Substitutions in a nanobody directed at a NUDIX hydrolase

The target is a NUDIX hydrolase from the TACK group.

Target sequence: MSEFGSLIDSRRIYDGRVIGLRVDRIRLPSGEVFDREVVEHRGAVAMLPLLDDGRLLLIRQYRHPVGKILLEIPAGTLSDGETPEHCARRELVEETGYTADDLEELFSCFLAPGYSSEKIHLFLATRLRKVGGNPEIDEFIRLEPTTLEDAEKMIEKGEILDAKTISAIAYFLLTR

Starting nanobody, numbered sequentially along the chain: EVQLVESGGGLVQAGGSLRLSCVASGIGPNLDLMAWYRQPPGNERDWVATILDDKITYADSVKGRFTVSRDNAKNTLYLQMNSLEPEDTATYYCWDVLNVIWGQGTLVTVSS

Structure prediction before any mutation:
């Protein structure tokens, strides 16, 4: 992107299971040079699962980076070569034990574009079917069916703090 | 486009056994996430079992009696049903979760 700076050099610092970290050296049109830290991420999906009775099928999940149990919509990271739709169907089963007959992409967004490449694709998941119990592996995930009214109040009170969850719920409320 | 065909249903006495097969065909069948459902006469479809990669989960009503297995070389999912009871009478369906495709079903009747 020449009008926003030119890449002079790029150095990979870390290549992990979930993220990579690189430092890009950029020359601005002014000639000034600076470094940009970039967190690399393959991308993610999130699903707003709507039960037939109108409640959202939210989950409580421990998030190590913030040291808290958060109330969230189900989500997961894309695997190599996986479409967002296949990822969404797989991750919904893994995290909730439900699948959806209908899956509609609502929007996509960048979660933290100031330093991360992570883009998330948000889906509305409807006509849910139970296909198993909850996962119990190394993460404690609990299902918490929640009315739209309660979810809205929880956002207002700061009881829902997850950005993708707030965005999906707010978008759904504004467009319905 | 994937197609699923169930077979192996039939009439069996209570206490007996049956093995159902679900053969996947077409372009790129993938048996990594598959499920068995059943529909008793006059009722809605009930979940029976799911296989996700190497993990298999069962509904409480069939746990210990039914076993799911998979033969990837034959693109076939199996449901081994033992200790059958009349309440197991249903049309059994396999379902490819990722492609959102049902089979045609195979009828199992368990007589008392």
């Amino acid at each position: 992107m020449s009008e926003f700076g030119s890449l002079i050099d790029s150095r990979r610092i870390y290549d992990g299971r979930v993220i990579g970290l690189r430092v890009d050296r950029i020359r601005l049109p002014s000639g000034e040079v600076f470094d940009r830290e970039v967190v690399e991420h393959r991308g993610a999906v999130a699903m707003l699962p709507l039960l037939d009775d109108g409640r959202l099928l939210l989950i409580r999940q421990y998030r190590h980076p913030v040291g808290k149990i958060l109330l969230e919509i189900p989500a997961g990271t894309l695997s190599d070569g996986e479409t967002p739709e296949h990822c969404a169907r797989r991750e919904l089963v893994e995290e909730t034990g439900y699948t959806a007959d209908d899956l509609e992409e609502l929007f996509s967004c960048f979660l933290a574009p100031g330093y991360s490449s992570e883009k998330i694709h948000l889906f509305l998941a409807t006509r849910l079917r139970k296909v198993g119990g909850n996962p119990e592996i190394d993460e404690f995930i609990r299902l918490e069916p929640t009315t739209l009214e309660d979810a809205e109040k929880m956002i207002e009170k700061g009881e829902i703090l997850d950005a993708k969850t707030i965005s999906a719920i707010a978008y759904f409320l504004l467009t319905r | 486009e994937v197609q699923l065909v169930e077979s192996g249903g039939g009439l069996v006495q209570a206490g007996g056994s049956l093995r159902l097969s679900c053969v996947a065909s077409g372009i790129g069948p993938n048996l990594d996430l598959m499920a068995w459902y059943r529909q008793p006469p006059g009722n809605e479809r009930d979940w029976v079992a799911t296989i996700l990669d190497d993990k298999i989960t069962y509904a409480d009503s069939v746990k210990g009696r039914f076993t799911v297995s998979r033969d990837n070389a034959k693109n076939t999912l199996y449901l081994q049903m033992n200790s059958l009871e009349p309440e197991d009478t249903a049309t059994y369906y396999c379902w490819d979760v990722l492609n959102v495709i049902w089979g045609q079903g195979t009828l199992v009747t368990v007589s008392s």

All structures and effects on binding described here are computed predictions, not laboratory measurements.

1. L33Q, in CDR1 of the starting design, reduces predicted binding. The binder's Leu33 rests against Val93 on a target helix, a pairing of two nonpolar side chains. Glutamine brings a polar amide to this spot, and the variant has no reliably modelled pose. The amide is probably a poor partner for valine. The starting design remains the current lead.

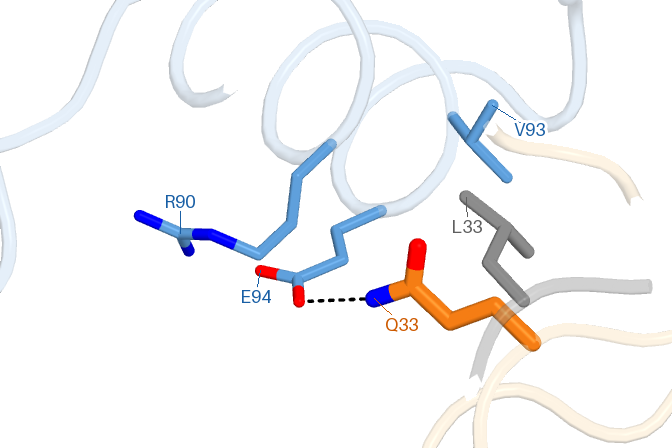
L33Q beside target Arg90, Val93 and Glu94, with the old side chain in gray, the new one in orange and target residues in blue. The close-ups each come from a single predicted structure, whose polar contacts are dashed; a bond that most other predictions lack is treated as absent in the text.

2. The variant with L33F, T50A and N99K ranks worse than the current lead. Phenylalanine enlarges the side chain facing target Val93, and alanine shortens CDR2 residue Thr50, which hydrogen-bonds to the backbone of target Val131. Lysine adds a positive charge in CDR3, where Asn99 only grazes target His86. The complex is not predicted with confidence, and the three effects cannot be separated.

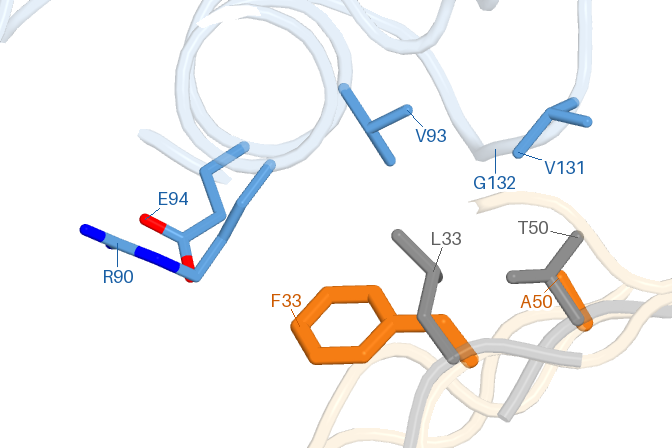
L33F and T50A with target Arg90, Val93, Glu94, Val131 and Gly132.

3. With T57G and V97A, predicted binding is reduced. Both original residues make only marginal contact, CDR2 Thr57 with target Val131 and Gly132, and CDR3 Val97 with target Arg89, Val93 and Thr99. Such light contacts do little to explain why the variant's placement becomes uncertain. Removing two β-branched side chains may loosen the binder's own structure.

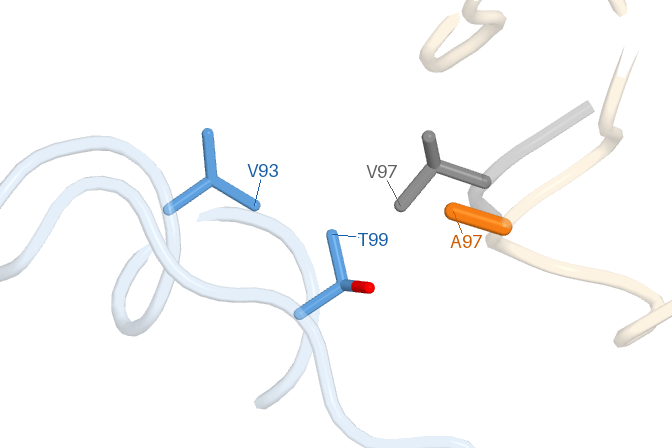
V97A near target Val93 and Thr99.

4. W95K is inferior by the score. At the base of CDR3, Trp95 lies against target Thr99, Arg129 and Val131. Lysine replaces this broad aromatic surface with a flexible chain and brings a positive charge near the target arginine. Either feature could explain why no dependable pose emerges.

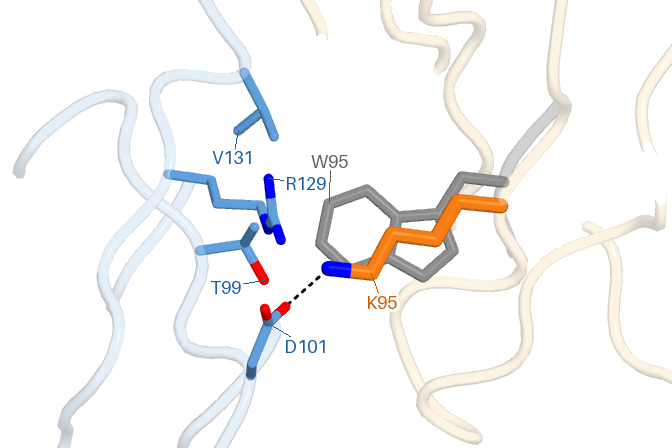
W95K with target Thr99, Asp101, Arg129 and Val131.

5. Together, the CDR2 substitutions L52F and T57Q rank worse. Leu52 packs against Glu94 on the target helix, and phenylalanine offers that acidic residue more bulk but no hydrogen-bond donor. Glutamine lengthens the side chain at 57, at the fringe of the target's Val131–Gly132 loop. The binding mode is uncertain, and neither substitution can be singled out.

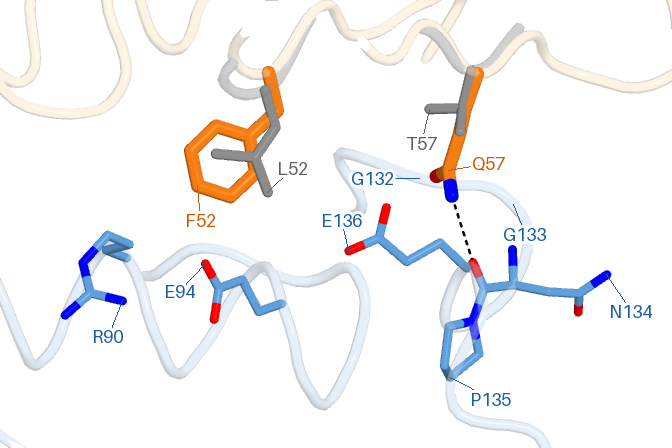
T57Q and L52F with target Arg90, Glu94 and the stretch from Gly132 to Glu136.

6. L52N alone reduces predicted binding. Asparagine could in principle donate a hydrogen bond to target Glu94, but it has less nonpolar surface than the leucine that packs there, and the model cannot settle on a pose. Polarity at this binder position is evidently not sufficient.

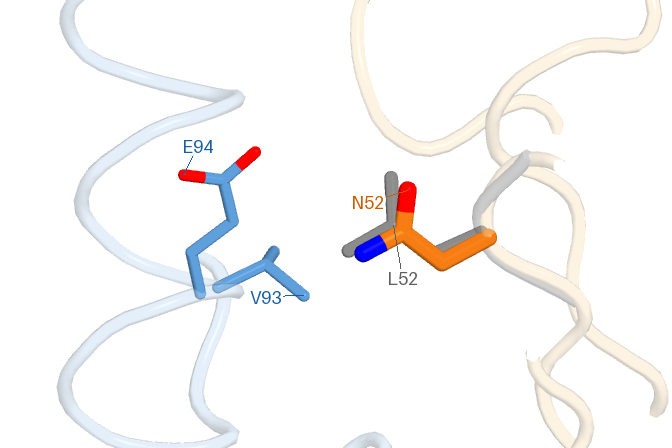
L52N near target Val93 and Glu94, with the variant laid onto the earlier design's pose.

7. The pair K55Q and N99S is inferior to the current lead by the score. Both positions are peripheral, with CDR2 Lys55 brushing target Ile137 and CDR3 Asn99 brushing target His86. The substitutions remove a charge and shorten a polar side chain. These contacts offer no clear reason for the loss of a trustworthy pose.

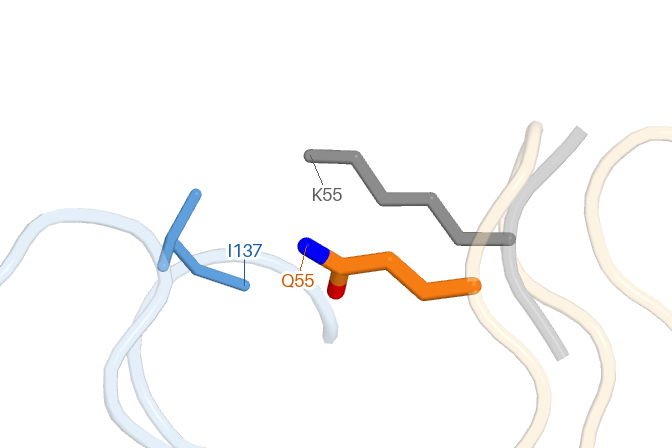
K55Q near target Ile137.

8. Combining L33F, T50A and L52Y gives a variant that ranks worse. Aromatic rings replace the binder leucines that meet target Val93 and Glu94, and the threonine that bonds to the target Val131 backbone is again cut back. Crowding against the helix is possible, but without a reliable model of the complex it remains conjecture.

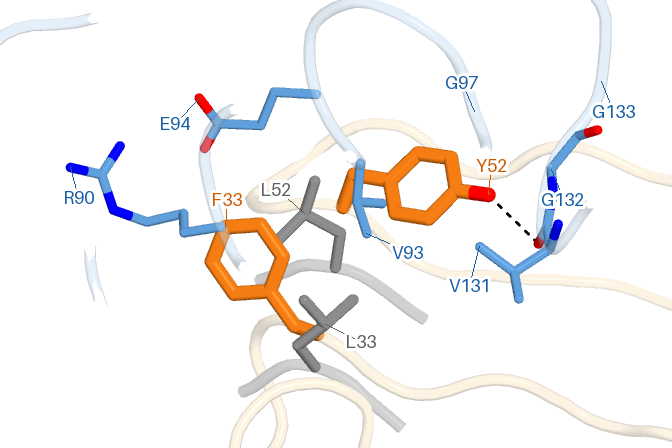
L52Y and L33F with target Arg90, Val93, Glu94, Gly97 and Val131 to Gly133.

9. Predicted binding is reduced by L52R with L98N. Arginine might be expected to pair with target Glu94, but no well-defined pose is obtained to show this. In CDR3, asparagine replaces the leucine that lies against target Arg90. The long stem of an arginine is a useful packing surface, so this lost nonpolar contact may contribute. The starting design is still the current lead.

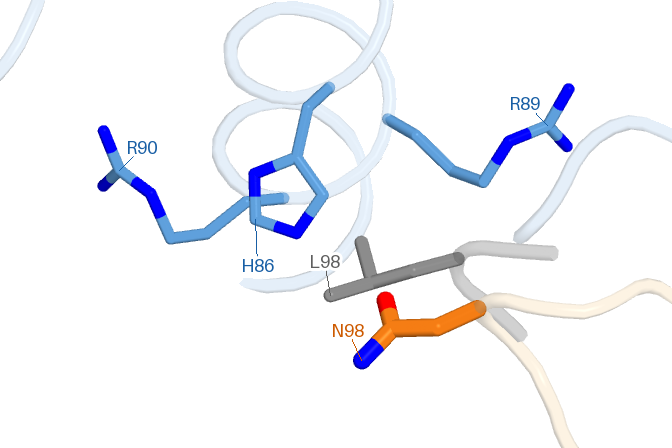
L98N with target His86, Arg89 and Arg90.

10. T50L with L52H improves predicted binding. Leu50 gives up threonine's hydrogen bond to the target backbone and instead packs against target Val93 and Val131, spanning helix and loop. His52 keeps the packing against target Glu94 and adds a hydrogen bond to it. Elsewhere, binder Leu33 shifts from target Val93 to Arg90, and binder Trp95 loses its packing on target Thr99 and Arg129. Leucine plausibly suits the two valines and histidine the carboxylate, although their shares of the gain are unknown. Both are carried forward in the new current lead.

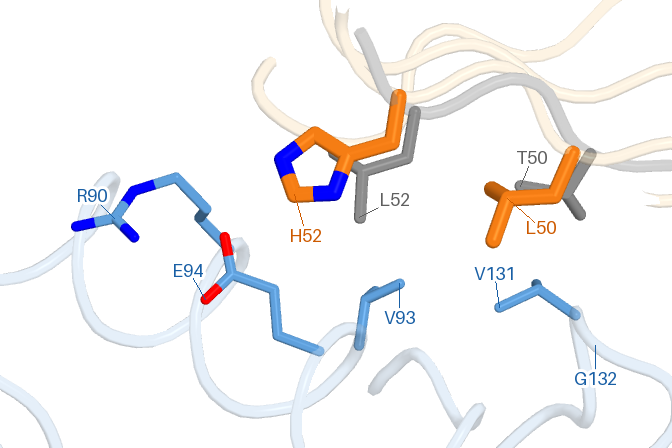
T50L and L52H with target Arg90, Val93, Glu94, Val131 and Gly132.

11. A variant bearing L50P, H52K and L98M ranks far worse. Proline removes the leucine spanning target Val93 and Val131 and may distort the binder's strand. Lysine exchanges the compact ring bonded to target Glu94 for a mobile chain, and methionine replaces Leu98, which now contacts target His86. The pose is no longer credible, and any of the three could be responsible.

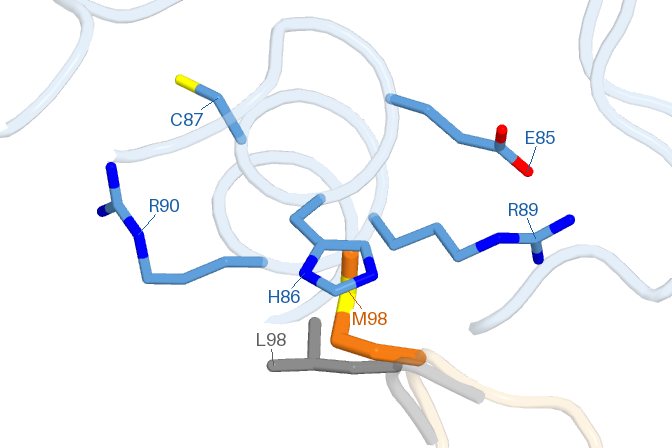
L98M near target Glu85, His86, Cys87, Arg89 and Arg90, with the variant laid onto the earlier design's pose.

12. L50F with N99R greatly reduces predicted binding, and the variant cannot be placed with confidence. Phenylalanine is nonpolar like leucine, but may be too large for the space beside target Val93 and Val131. Arginine replaces an asparagine that hardly reaches target His86, adding positive charge near an arginine-bearing helix. The pair does not reveal which matters more.

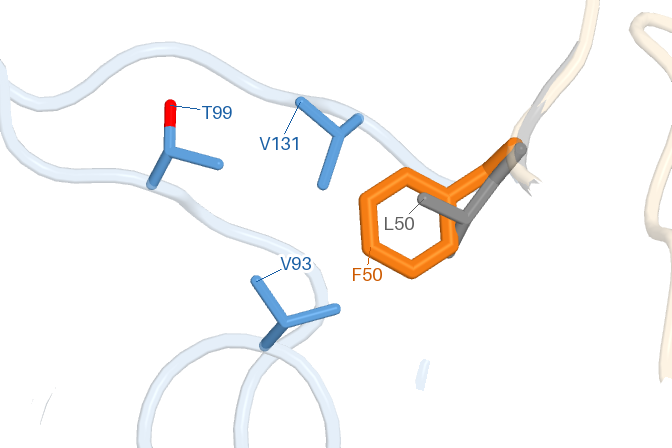
L50F near target Val93, Thr99 and Val131, with the variant laid onto the earlier design's pose.

13. W95F is far superior by the score. In the current lead, Trp95 makes only glancing contact with target Thr99 and Asp101, whereas Phe95 packs against Thr99. Binder Val97 loses its own contact with that threonine. The smaller ring may sit more easily against the target strand in this background, though the modest change in contacts hardly accounts for so large a gain. Phe95 joins Leu50 and His52 in the current lead.

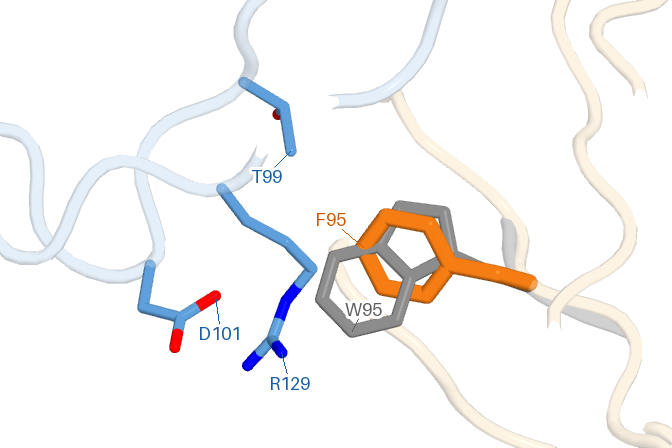
W95F with target Thr99, Asp101 and Arg129.

14. L98F with N99R leaves predicted binding essentially unchanged. Phe98 keeps leucine's contacts with target His86 and Arg90 and adds Arg89, while Arg99 finds no stable partner. Binder Leu33 loses target Arg90, and binder Val100 moves from target Arg89 to Asp101, so gains and losses may cancel. Because Arg99 is tolerated here, L50F is the likelier cause of the drop in variant 12. Neither substitution is kept.

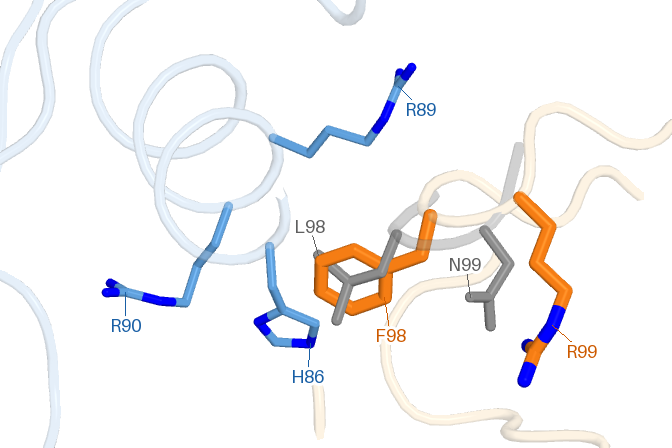
L98F and N99R with target His86, Arg89 and Arg90.

15. The combination of L50K, L98M and V100P is far inferior by the score. Met98 packs against target His86, Arg89 and Arg90, and in CDR3 Pro100 retains valine's contact with Arg89. Binder Leu33 returns from target Arg90 to Val93. The clearest loss is at position 50, where leucine packs against target Val93, Val131 and Gly132 but lysine only skims them. A charge on this nonpolar patch is the likeliest cause, although it is not tested alone.

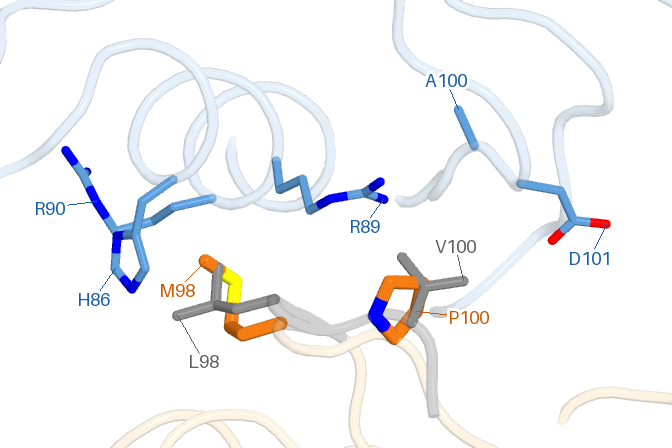
L98M and V100P with target His86, Arg89, Arg90, Ala100 and Asp101.

16. With L33I and L98G, the design ranks far worse. In the current lead both leucines lean on target Arg90, and Leu98 also meets target His86. Isoleucine moves the branch point at 33, while glycine removes the side chain at 98 and makes CDR3 more flexible. No convincing pose remains, possibly because the binder loses much of its cover over the helix.

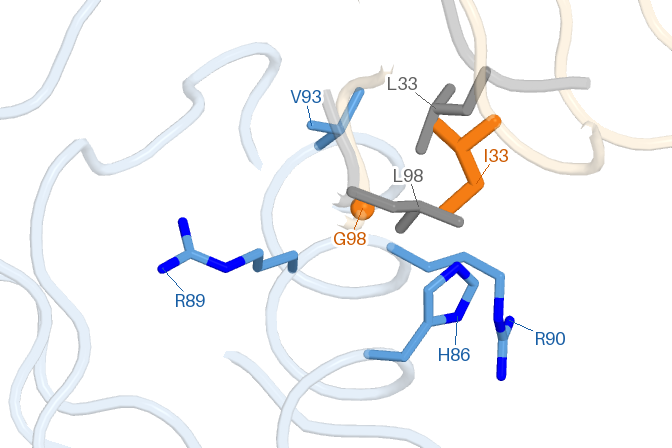
L98G and L33I with target His86, Arg89, Arg90 and Val93.

17. T57Q, F95W and V100A together improve predicted binding. Thr57 has no persistent target contact in the current lead, whereas the longer Gln57 hydrogen-bonds to the backbone of target Gly133. The restored Trp95 keeps phenylalanine's packing on target Thr99 and adds a hydrogen bond to it. Binder Ala100 only grazes target Arg89 and Asp101, giving up valine's packing on Arg89. The new bonds may explain the gain, but no substitution is isolated. Gln57 and Trp95 each appear in earlier, lower-ranked designs, so their value probably depends on the surrounding residues. All three are kept.

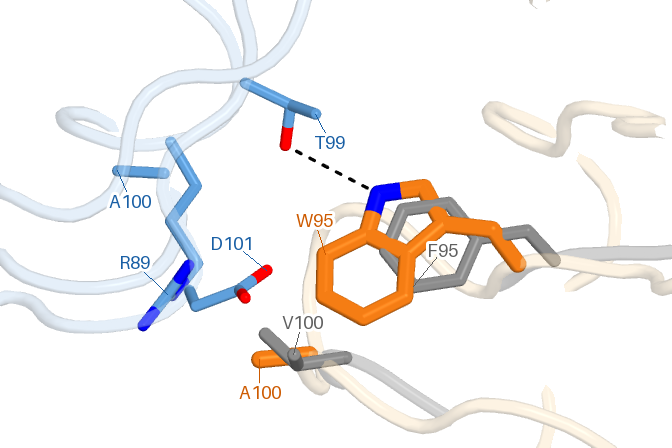
F95W and V100A with target Arg89, Thr99, Ala100 and Asp101.

Variant 17 is the best design overall. It differs from the start by T50L, L52H, T57Q and V100A, ranks far better, and has a confidently predicted interface.

Final nanobody sequence: EVQLVESGGGLVQAGGSLRLSCVASGIGPNLDLMAWYRQPPGNERDWVALIHDDKIQYADSVKGRFTVSRDNAKNTLYLQMNSLEPEDTATYYCWDVLNAIWGQGTLVTVSS

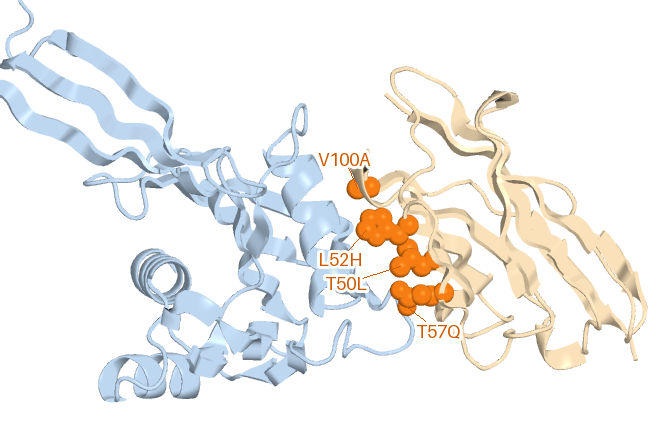
The whole final complex, with the target in pale blue, the binder in pale orange and side chains that differ from the start as orange spheres.

Along the target helix, the predictions favor nonpolar cover, with binder Leu33 on Arg90, Val97 on Arg89, and Leu98 on His86 and Arg90. Phenylalanine appears tolerable at 98. Opposite target Glu94 they favor histidine at 52, which both packs and hydrogen-bonds, together with leucine at 50 against target Val131.

The target's strands and loop call for aromatic surfaces and polar partners for the backbone. Binder position 95 is best aromatic against target Thr99, with the choice of phenylalanine or tryptophan apparently depending on context. The framework residues, never varied, also carry the interface: Tyr37 and Trp102 pack against target Arg129, Tyr37 and Trp47 cover target Val131, and Trp47 extends over Gly132 and Gly133. Binder Tyr37, Trp47 and Gln57 hydrogen-bond to the backbone of target Lys130, Val131 and Gly133, respectively.

The predictions disfavor glutamine at binder position 33, asparagine at 52 and lysine at 95, each tested alone in the starting design. With less certainty, because they appear only in combinations, they also argue against lysine, proline or phenylalanine at 50, long cationic or larger aromatic side chains at 52, and glycine or asparagine at 98.